# Fitting a minibinder to HypA

A tryptophan near the start of the chain stands out in this site on HypA, a hydrogenase maturation factor from Thermoproteota. Around it lie greasy side chains, acidic patches and an outlying phenylalanine. The binder is an 82-residue miniprotein that meets the site with two helices.

Target sequence: MVHEWALAEALLDYVENYAKQKGINHVKRLVVKLGVLQSIDKEILSFSLNQLLSLRDIVIDKIDLIDEPVVLKCRRCGYEWSPKMDDVDESIREAIHFVPETVYSFFKCPRCGSRDFEIVKGRGVEIDSIELGEEK

Starting binder: MSEAEKRRNYERMARRIRNSVRRLIAMLKRRGLSEEDRRILERELEREYESFYRMLLFLKKTNPELYKYMKKIFKKIFGFLQ

Backbone model:
């Protein structure tokens, strides 16, 4: 489970270092993909980012936080699918929220029935893009 | 953003951390917990503590009155570690 404040710190550390390597302190747009299995509160993350930016040397004009849906891939037959998390019982969603590995107990490949699958998307957080401004 | 809005957001973060800590403690008390699962849960508890602590350090520098308020909440959540 990822806490929004710590995530905001890590994101800004990365962006600041990336921009610094290019001699730039102005970021026009930051896009972050949030895996839905992380259960991140976007309002809290956005707030944390804005608070932490007040002490950083970089300026970020726009921050877009987008959800990355869960994508599972069957190891037995290779079929990829996206379970609908909204249709999952609330107690199951809560269990997956705390222990993402719980997903293997509640899902199986819709093509072959195997419970031997991997999470290919929706587990992590990644920076999708960083659009830099002009050099200063 | 008003000071009242800032306080509400910090309170919201604190509530999420408190709820996470309560769930982690409950999981750690279950019988039959594997050593690997225990280490995972203890690391998650440590991450909650460190995140709140770093937030307090930020507030100590930027908003001393809110720091004093949030420090009381921190002690309530993590006082069992002292």
């Amino acid at each position: 489970m990822v806490h929004e404040w710590a995530l905001a710190e890590a994101l800004l550390d990365y962006v600041e270092n990336y921009a610094k390597q290019k001699g730039i302190n102005h970021v026009k747009r930051l896009v972050v993909k949030l895996g839905v299995l992380q259960s991140i509160d976007k309002e809290i993350l956005s707030f944390s980012l804005n608070q932490l930016l007040s002490l950083r040397d970089i300026v970020i004009d726009k921050i877009d936080l987008i959800d990355e849906p869960v994508v599972l891939k069957c190891r037995r037959c290779g079929y990829e699918w996206s379970p609908k998390m909204d249709d999952v019982d609330e107690s199951i969603r809560e269990a997956i929220h705390f222990v993402p590995e719980t997903v293997y107990s509640f899902f199986k490949c819709p093509r072959c029935g195997s419970r031997d699958f991997e999470i290919v998307k929706g587990r992590g957080v990644e920076i999708d893009s960083i659009e830099l401004g002009e050099e200063k | 953003m008003s000071e009242a809005e800032k306080r509400r957001n910090y309170e919201r973060m604190a509530r999420r951390i408190r709820n996470s800590v309560r769930r982690l403690i409950a999981m750690l008390k279950r019988r039959g917990l594997s050593e690997e699962d225990r280490r995972i849960l203890e690391r998650e508890l440590e991450r909650e503590y460190e995140s709140f602590y770093r937030m307090l350090l930020f507030l100590k520098k930027t908003n001393p009155e809110l720091y004093k308020y949030m420090k009381k909440i921190f002690k309530k959540i993590f006082g069992f570690l002292q």

All structures and binding effects here, however plausible, are computed rather than measured. Each step makes a pair of swaps in the binder and is compared with the baseline, the best design so far.

## The tryptophan patch and its acidic neighbours

Q: Binder Arg16 forms a salt bridge with target Glu4, hydrogen-bonds to the backbone of Ser39 and leans on Ile44. Binder Phe58 nestles among target Trp5, Gln51, Leu52 and Leu55. How would you categorise R16M with F58P: affinity-enhancing, affinity-reducing or affinity-neutral?

A: Strongly affinity-reducing, by prediction. The binder no longer settles into a reliable position. Methionine cannot form the salt bridge, and proline both removes the aromatic ring and probably disrupts helix 2.

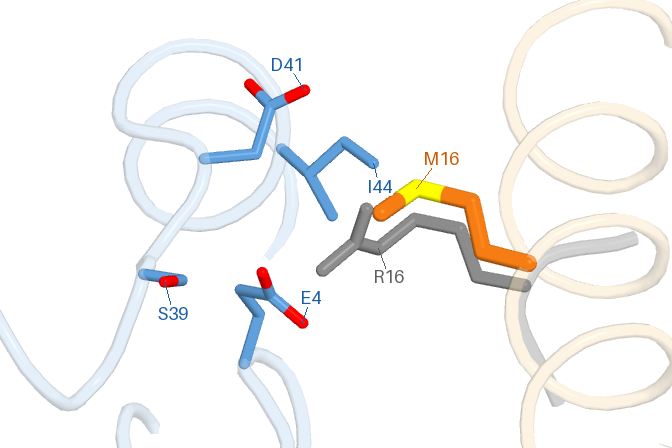
R16M beside target Glu4, Ser39, Asp41 and Ile44, with the old side chain grey, the new one orange and target residues blue. Dashes in these pictures mark polar contacts in a single prediction; the text follows the consensus of the predictions, so the two can differ.

Q: Binder Arg54 is salt-bridged to target Glu9, and binder Phe58 lies against target Trp5 and the nearby leucines. Does R54E with F58L reduce affinity?

A: Yes, predicted affinity falls sharply, and again no dependable complex emerges. Glutamate would set a negative charge opposite target Glu9, while leucine offers less surface than phenylalanine. Either could contribute.

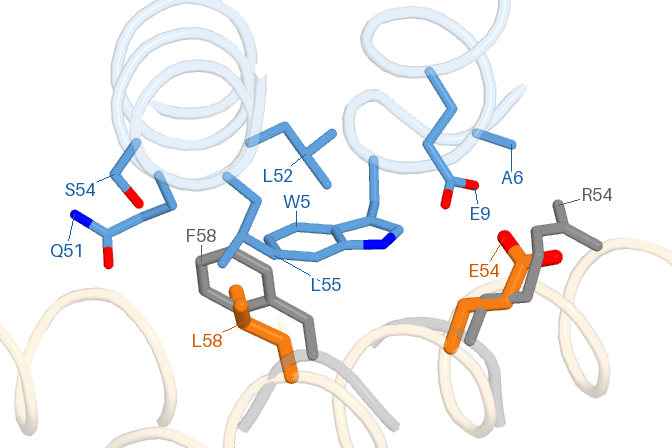
R54E and F58L near target Trp5, Glu9, Gln51, Leu52 and Leu55.

Q: Binder Ile17 touches target His3, and binder Phe58 spans target Trp5, Gln51, Leu52 and Leu55. What is the effect of I17V with F58L?

A: Negative, and the predicted loss is large. Val17 still reaches target His3. Leu58 keeps target Trp5 and Leu55 but misses Gln51 and Leu52, and binder Thr62 slips off target Leu55. The smaller side chains probably leave the interface underfilled.

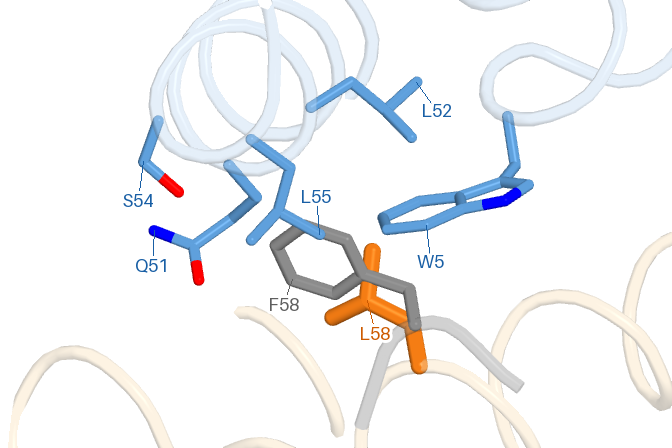
F58L among target Trp5, Gln51, Leu52 and Leu55.

## The target's N-terminus and the Phe98 side

Q: Binder Ser20 only grazes target Met1, and binder Glu48 only grazes target Met1 and His3. Can you tell me whether S20E with E48H damages the interface?

A: No, binding is predicted to benefit. Glu20 reaches target Met1, His97 and Phe98, hydrogen-bonding to His97, while His48 rests against target His3 and hydrogen-bonds to it. Binder Ile40 also meets target Val99, and binder Glu44 bonds to the backbone of target Met1. Turning marginal contacts into snug polar ones likely helps, though the swaps' shares cannot be separated. Both enter the baseline.

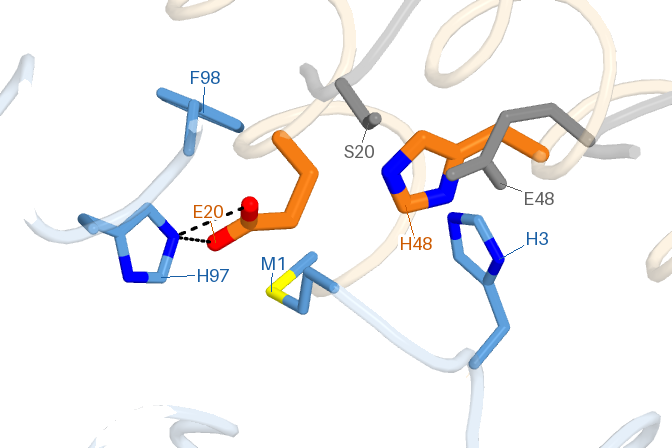
S20E and E48H with target Met1, His3, His97 and Phe98.

Q: Binder Met13 lies across target Trp5, Ile44 and Phe47, and binder Glu20 links target Met1, His97 and Phe98. Which category fits M13F with E20M?

A: Affinity-reducing, by a wide predicted margin. Phe13 loses target Phe47, Met20 keeps only target Phe98, and binder Leu41 parts from that ring. A stiff aromatic may fit less well than flexible methionine at position 13, and Met20 cannot replace the hydrogen bond to target His97.

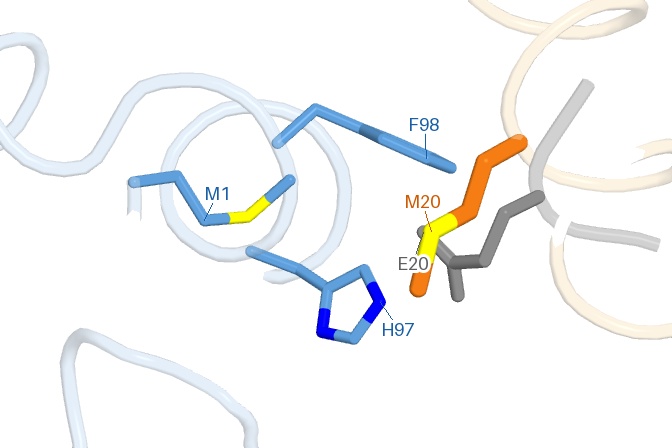
E20M beside target Met1, His97 and Phe98.

Q: Binder Glu36 has no lasting contact with the target, while binder Glu44 touches target Met1 and hydrogen-bonds to its backbone. Does E36F with E44N lower affinity?

A: No, predicted affinity rises. Asn44 bonds to the backbone of target Phe98 instead, plausibly because its amide can donate a hydrogen bond. Phe36 stays clear of the target, though an indirect effect is possible, and binder Arg12 lies less closely against target Glu43. Both swaps join the baseline.

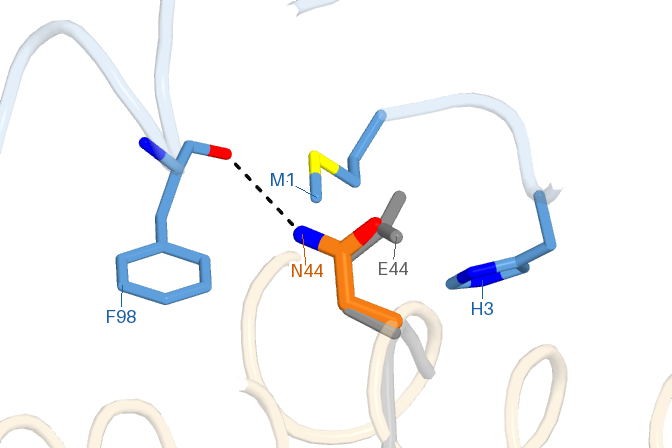
E44N near target Met1, His3 and Phe98.

Q: Binder Arg16 engages target Glu4, Asp41, Ile44 and the Ser39 backbone. Binder Ser51 sits against target His3 and hydrogen-bonds to the Ala6 backbone. What is the effect of R16K with S51K?

A: Heavily negative, as modelled. Lys16 forms salt bridges with target Glu4 and Asp41 but drops the bond to Ser39. Lys51 touches target Val2 and His3 without bonding to Ala6, and binder Met27 leaves target Glu94 and Ala95. A long lysine may crowd a spot that suits serine.

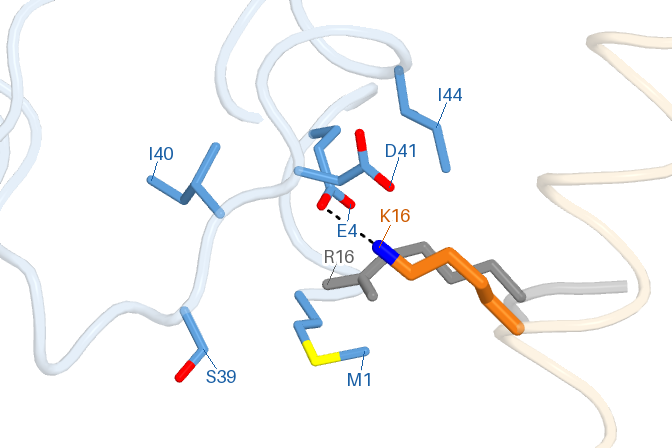
R16K among target Met1, Glu4, Ser39, Asp41 and Ile44.

Q: Binder Asn44 and Ser51 hydrogen-bond to the target's backbone at Phe98 and Ala6 respectively. Would N44F with S51M harm the interface?

A: Yes, predicted binding suffers badly. Phe44 merely brushes target Phe98. Met51 touches target His3, Trp5 and Ala6, but neither backbone bond survives, and binder Arg16 loses its bond to target Ser39. The added bulk may push the partners out of alignment.

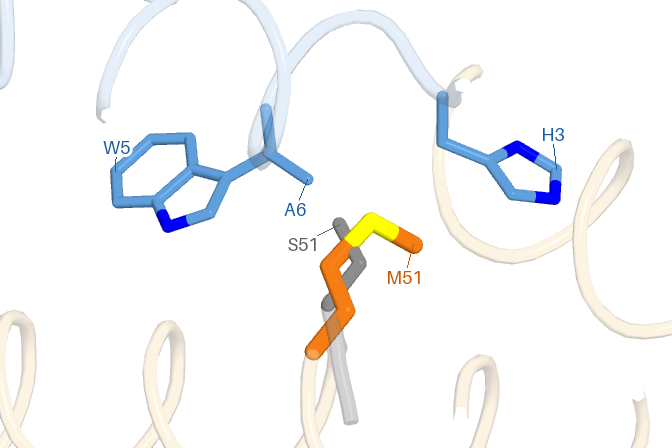
S51M against target His3, Trp5 and Ala6.

## The charged rim and the helix 1 face

Q: Binder Arg23 pairs with target Glu94 and rests on Phe98, while binder Arg47 skims target Met1 and His3. How would you categorise R23K with R47G?

A: Affinity-neutral in the prediction, so the baseline stays. Lys23 preserves the salt bridge and the ring contact, and Gly47 gives up little. Binder Met27 and Leu41 lose contacts nearby at no evident net cost. Either positive side chain seems to serve at position 23.

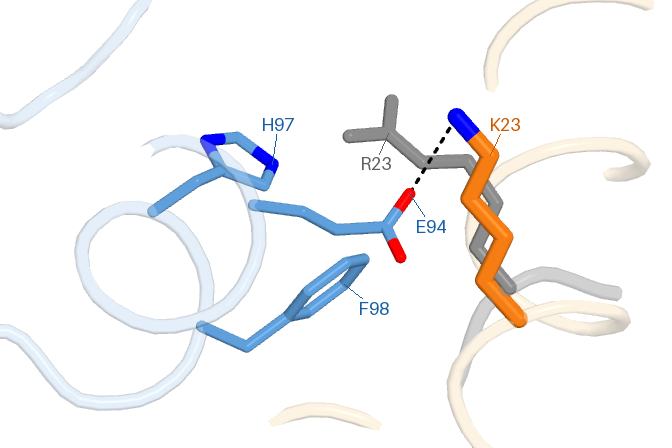
R23K beside target Glu94, His97 and Phe98.

Q: Binder Asn9 touches target Phe47, and binder Arg54 forms its salt bridge with target Glu9. Does N9G with R54S reduce affinity?

A: No, predicted affinity holds steady, and the baseline is kept. Gly9 hardly reaches target Phe47, but Ser54 hydrogen-bonds to target Glu9. A neutral donor can apparently stand in for the positive charge, unlike the acid tried in step 2.

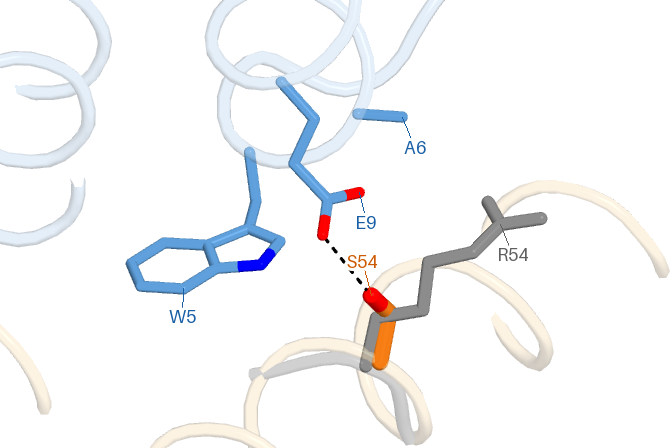
R54S near target Trp5, Ala6 and Glu9.

Q: Binder Glu20 touches target Met1 and Phe98 and bonds to His97, while binder Arg54 pairs with target Glu9. What do E20Q and R54H do to binding?

A: Negative, according to the prediction. His54 touches and hydrogen-bonds to target Glu9. Gln20 keeps target Phe98 but bonds to His3 instead of His97, and binder Ser51 loses its bond to target Ala6. Since serine is tolerated at position 54, the redirected Gln20 is a reasonable suspect, though histidine's bulk could also matter.

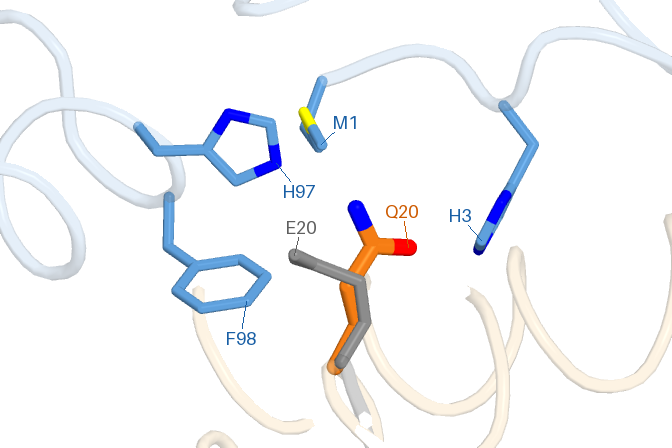
E20Q with target Met1, His3, His97 and Phe98.

Q: Binder Arg12 forms salt bridges with target Asp41 and Glu43, and binder Arg16 with target Glu4; both lean on target Ile44. Can you tell me whether R12N with R16H damages the interface?

A: No, binding is expected to hold, leaving the baseline unchanged. Asn12 scarcely reaches target Ile44, and His16 lies against target Val2 and Ile44. The salt bridges vanish, as does the bond to target Ser39. They may be worth little here, since water competes for exposed charges, or the histidine's packing may compensate.

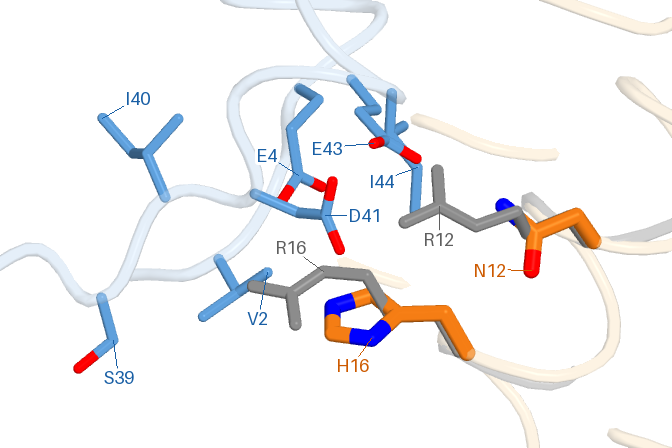
R12N and R16H near target Val2, Glu4, Asp41, Glu43 and Ile44.

Q: Binder Lys6 brushes target Phe47 and Gln51, and binder Met13 covers target Trp5, Ile44 and Phe47. Is K6L with M13L affinity-enhancing, affinity-reducing or affinity-neutral?

A: Affinity-neutral, as computed, and neither swap is kept. Leu13 retains only target Ile44, while Leu6 settles against target Phe47, so one hydrophobic contact may offset the loss of others. Binder Ser51 also loses its bond to target Ala6, suggesting that this bond is not essential.

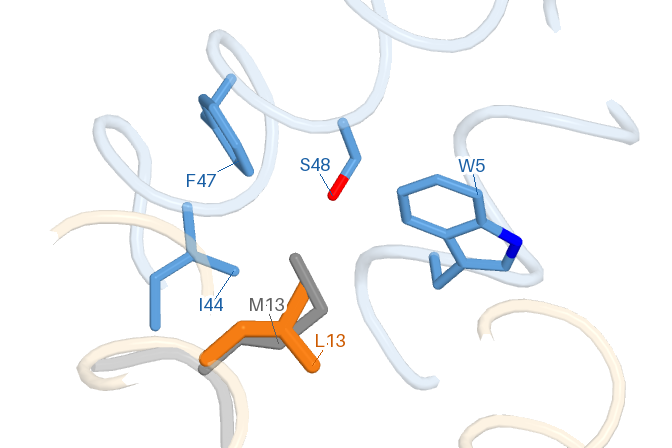
M13L beside target Trp5, Ile44 and Phe47.

## Around Glu94 and Phe98

Q: Binder Arg23 is salt-bridged to target Glu94, and both it and binder Leu24 touch target Phe98. Does R23L with L24W reduce affinity?

A: Yes, predicted affinity decreases. Leu23 touches target Glu94 and Phe98 but has no charge to offer. Trp24 reaches target Met1 as well as Phe98, while binder Glu20 loses Met1 and binder Met27 loses target Glu94 and Ala95. The missing salt bridge and the bulky ring are both plausible causes.

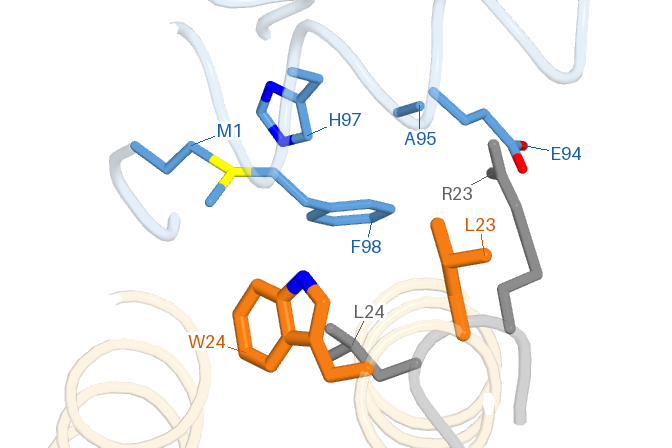
R23L and L24W around target Met1, Glu94, Ala95 and Phe98.

Q: Binder Glu20 bonds to target His97, binder Arg23 pairs with target Glu94, and both touch target Phe98. What is the effect of E20S with R23E?

A: Negative, in the model. Ser20 keeps only target Phe98, Glu23 makes no lasting contact, and binder Ile40 leaves target Val99. Serine is probably too short to reach His97, and Glu94 may repel the new acid.

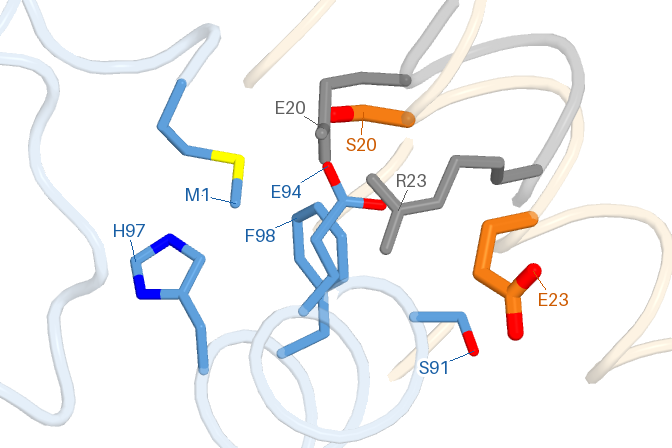
E20S and E23's predecessor Arg23, swapped in R23E, near target Glu94, His97 and Phe98.

Q: Binder Leu24 rests on target Phe98, and binder Met55 on target Trp5. Would L24I with M55Y damage the interface?

A: Yes, predicted binding suffers greatly. Each new residue keeps its partner, although binder Ser51 loses its bond to target Ala6 and binder Arg54 sits less snugly against target Glu9. The contacts do not explain so large a drop. Isoleucine's branching or tyrosine's bulk may strain the fit.

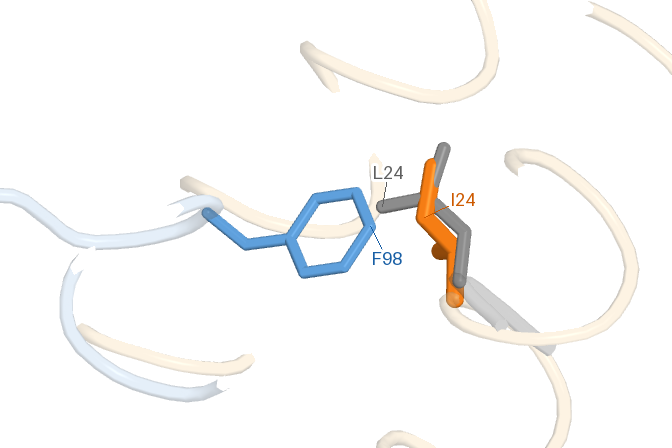
L24I beside target Phe98.

Q: Binder Glu20 spans target Met1, His97 and Phe98, and binder Leu41 also touches Phe98. How would you categorise E20S with L41A?

A: Affinity-reducing, by prediction. Neither short side chain stays in touch with the target, and binder Arg23 and Leu24 lose target Phe98 too. The residues around this ring seem to support one another, so trimming some loosens the rest.

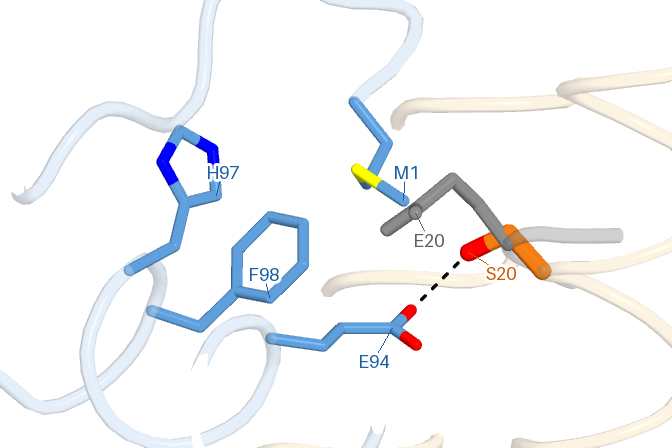
E20S near target Met1, Glu94, His97 and Phe98.

## The Trp5 and Ile44 face

Q: Binder Arg16 contacts target Glu4, Ser39, Asp41 and Ile44, while binder Phe58 contacts target Trp5, Gln51, Leu52 and Leu55. Does R16Q with F58L lower affinity?

A: Yes, predicted affinity declines. Gln16 hydrogen-bonds to target His3 and Glu4 and keeps Ile44, while Leu58 loses target Gln51. Every design with Leu58 fares worse than its baseline, which suggests the ring matters, although F58L is never tried alone.

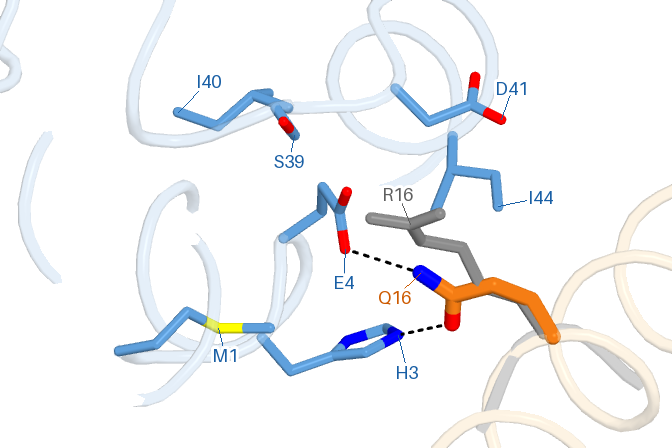
R16Q among target His3, Glu4, Ser39, Asp41 and Ile44.

Q: Binder Tyr10 lies against target Trp5, Phe47 and Gln51, hydrogen-bonding to Gln51. Binder Arg12 pairs with target Asp41 and Glu43 and touches Ile44. What is the effect of Y10T with R12N?

A: Negative, with a large predicted loss. Thr10 only skims target Phe47, and Asn12 only skims target Ile44. Because R12N is tolerated alongside R16H in step 12, losing tyrosine's broad ring and well-placed hydroxyl is the likelier cause.

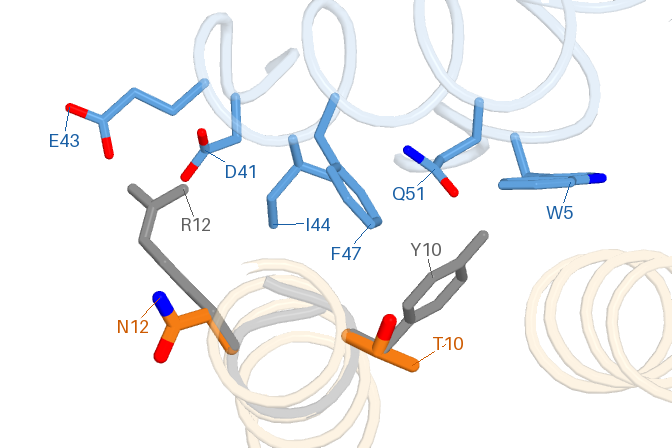
Y10T and R12N near target Trp5, Asp41, Glu43, Ile44, Phe47 and Gln51.

## The whole interface

The best design is the baseline from step 6, carrying S20E, E36F, E44N and E48H. It is predicted to bind better than the starting design, with a confidently modelled interface.

Final binder: MSEAEKRRNYERMARRIRNEVRRLIAMLKRRGLSEFDRRILERNLERHYESFYRMLLFLKKTNPELYKYMKKIFKKIFGFLQ

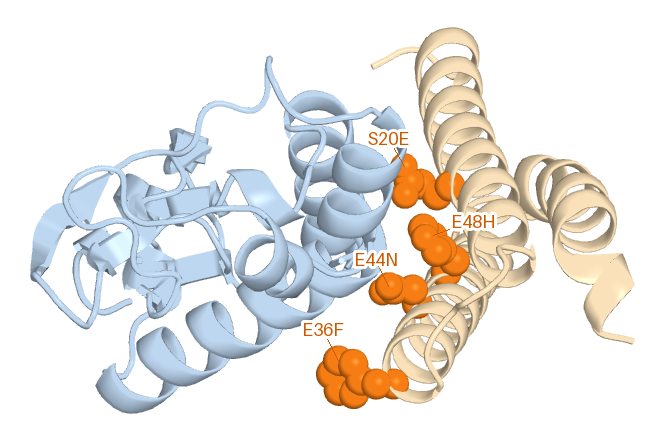
The final complex, with HypA pale blue, the binder pale orange and the side chains changed from the start as orange spheres.

The predictions favour a binder that covers both hydrophobic regions of the site, though paired swaps make each positional preference an inference. Around target Trp5, they favour aromatic rings at binder Tyr10 and Phe58, supported by flexible Met13 and Met55. Around target Phe98, they favour Leu24 and Leu41, with a positive arginine or lysine at binder position 23 facing target Glu94.

Between these regions, the favoured binder residues are polar ones of the right reach: Glu20 for target His97, Asn44 for the Phe98 backbone, His48 for His3 and a small Ser51 beside Ala6. Binder positions 6, 9, 12 and 47 look more forgiving, and histidine at 16 or serine at 54 can be tolerated.

The predictions argue against acids facing target Glu9 or Glu94, proline within helix 2, long side chains at binder position 51, and shrinking the residues that cover target Trp5 and Phe98.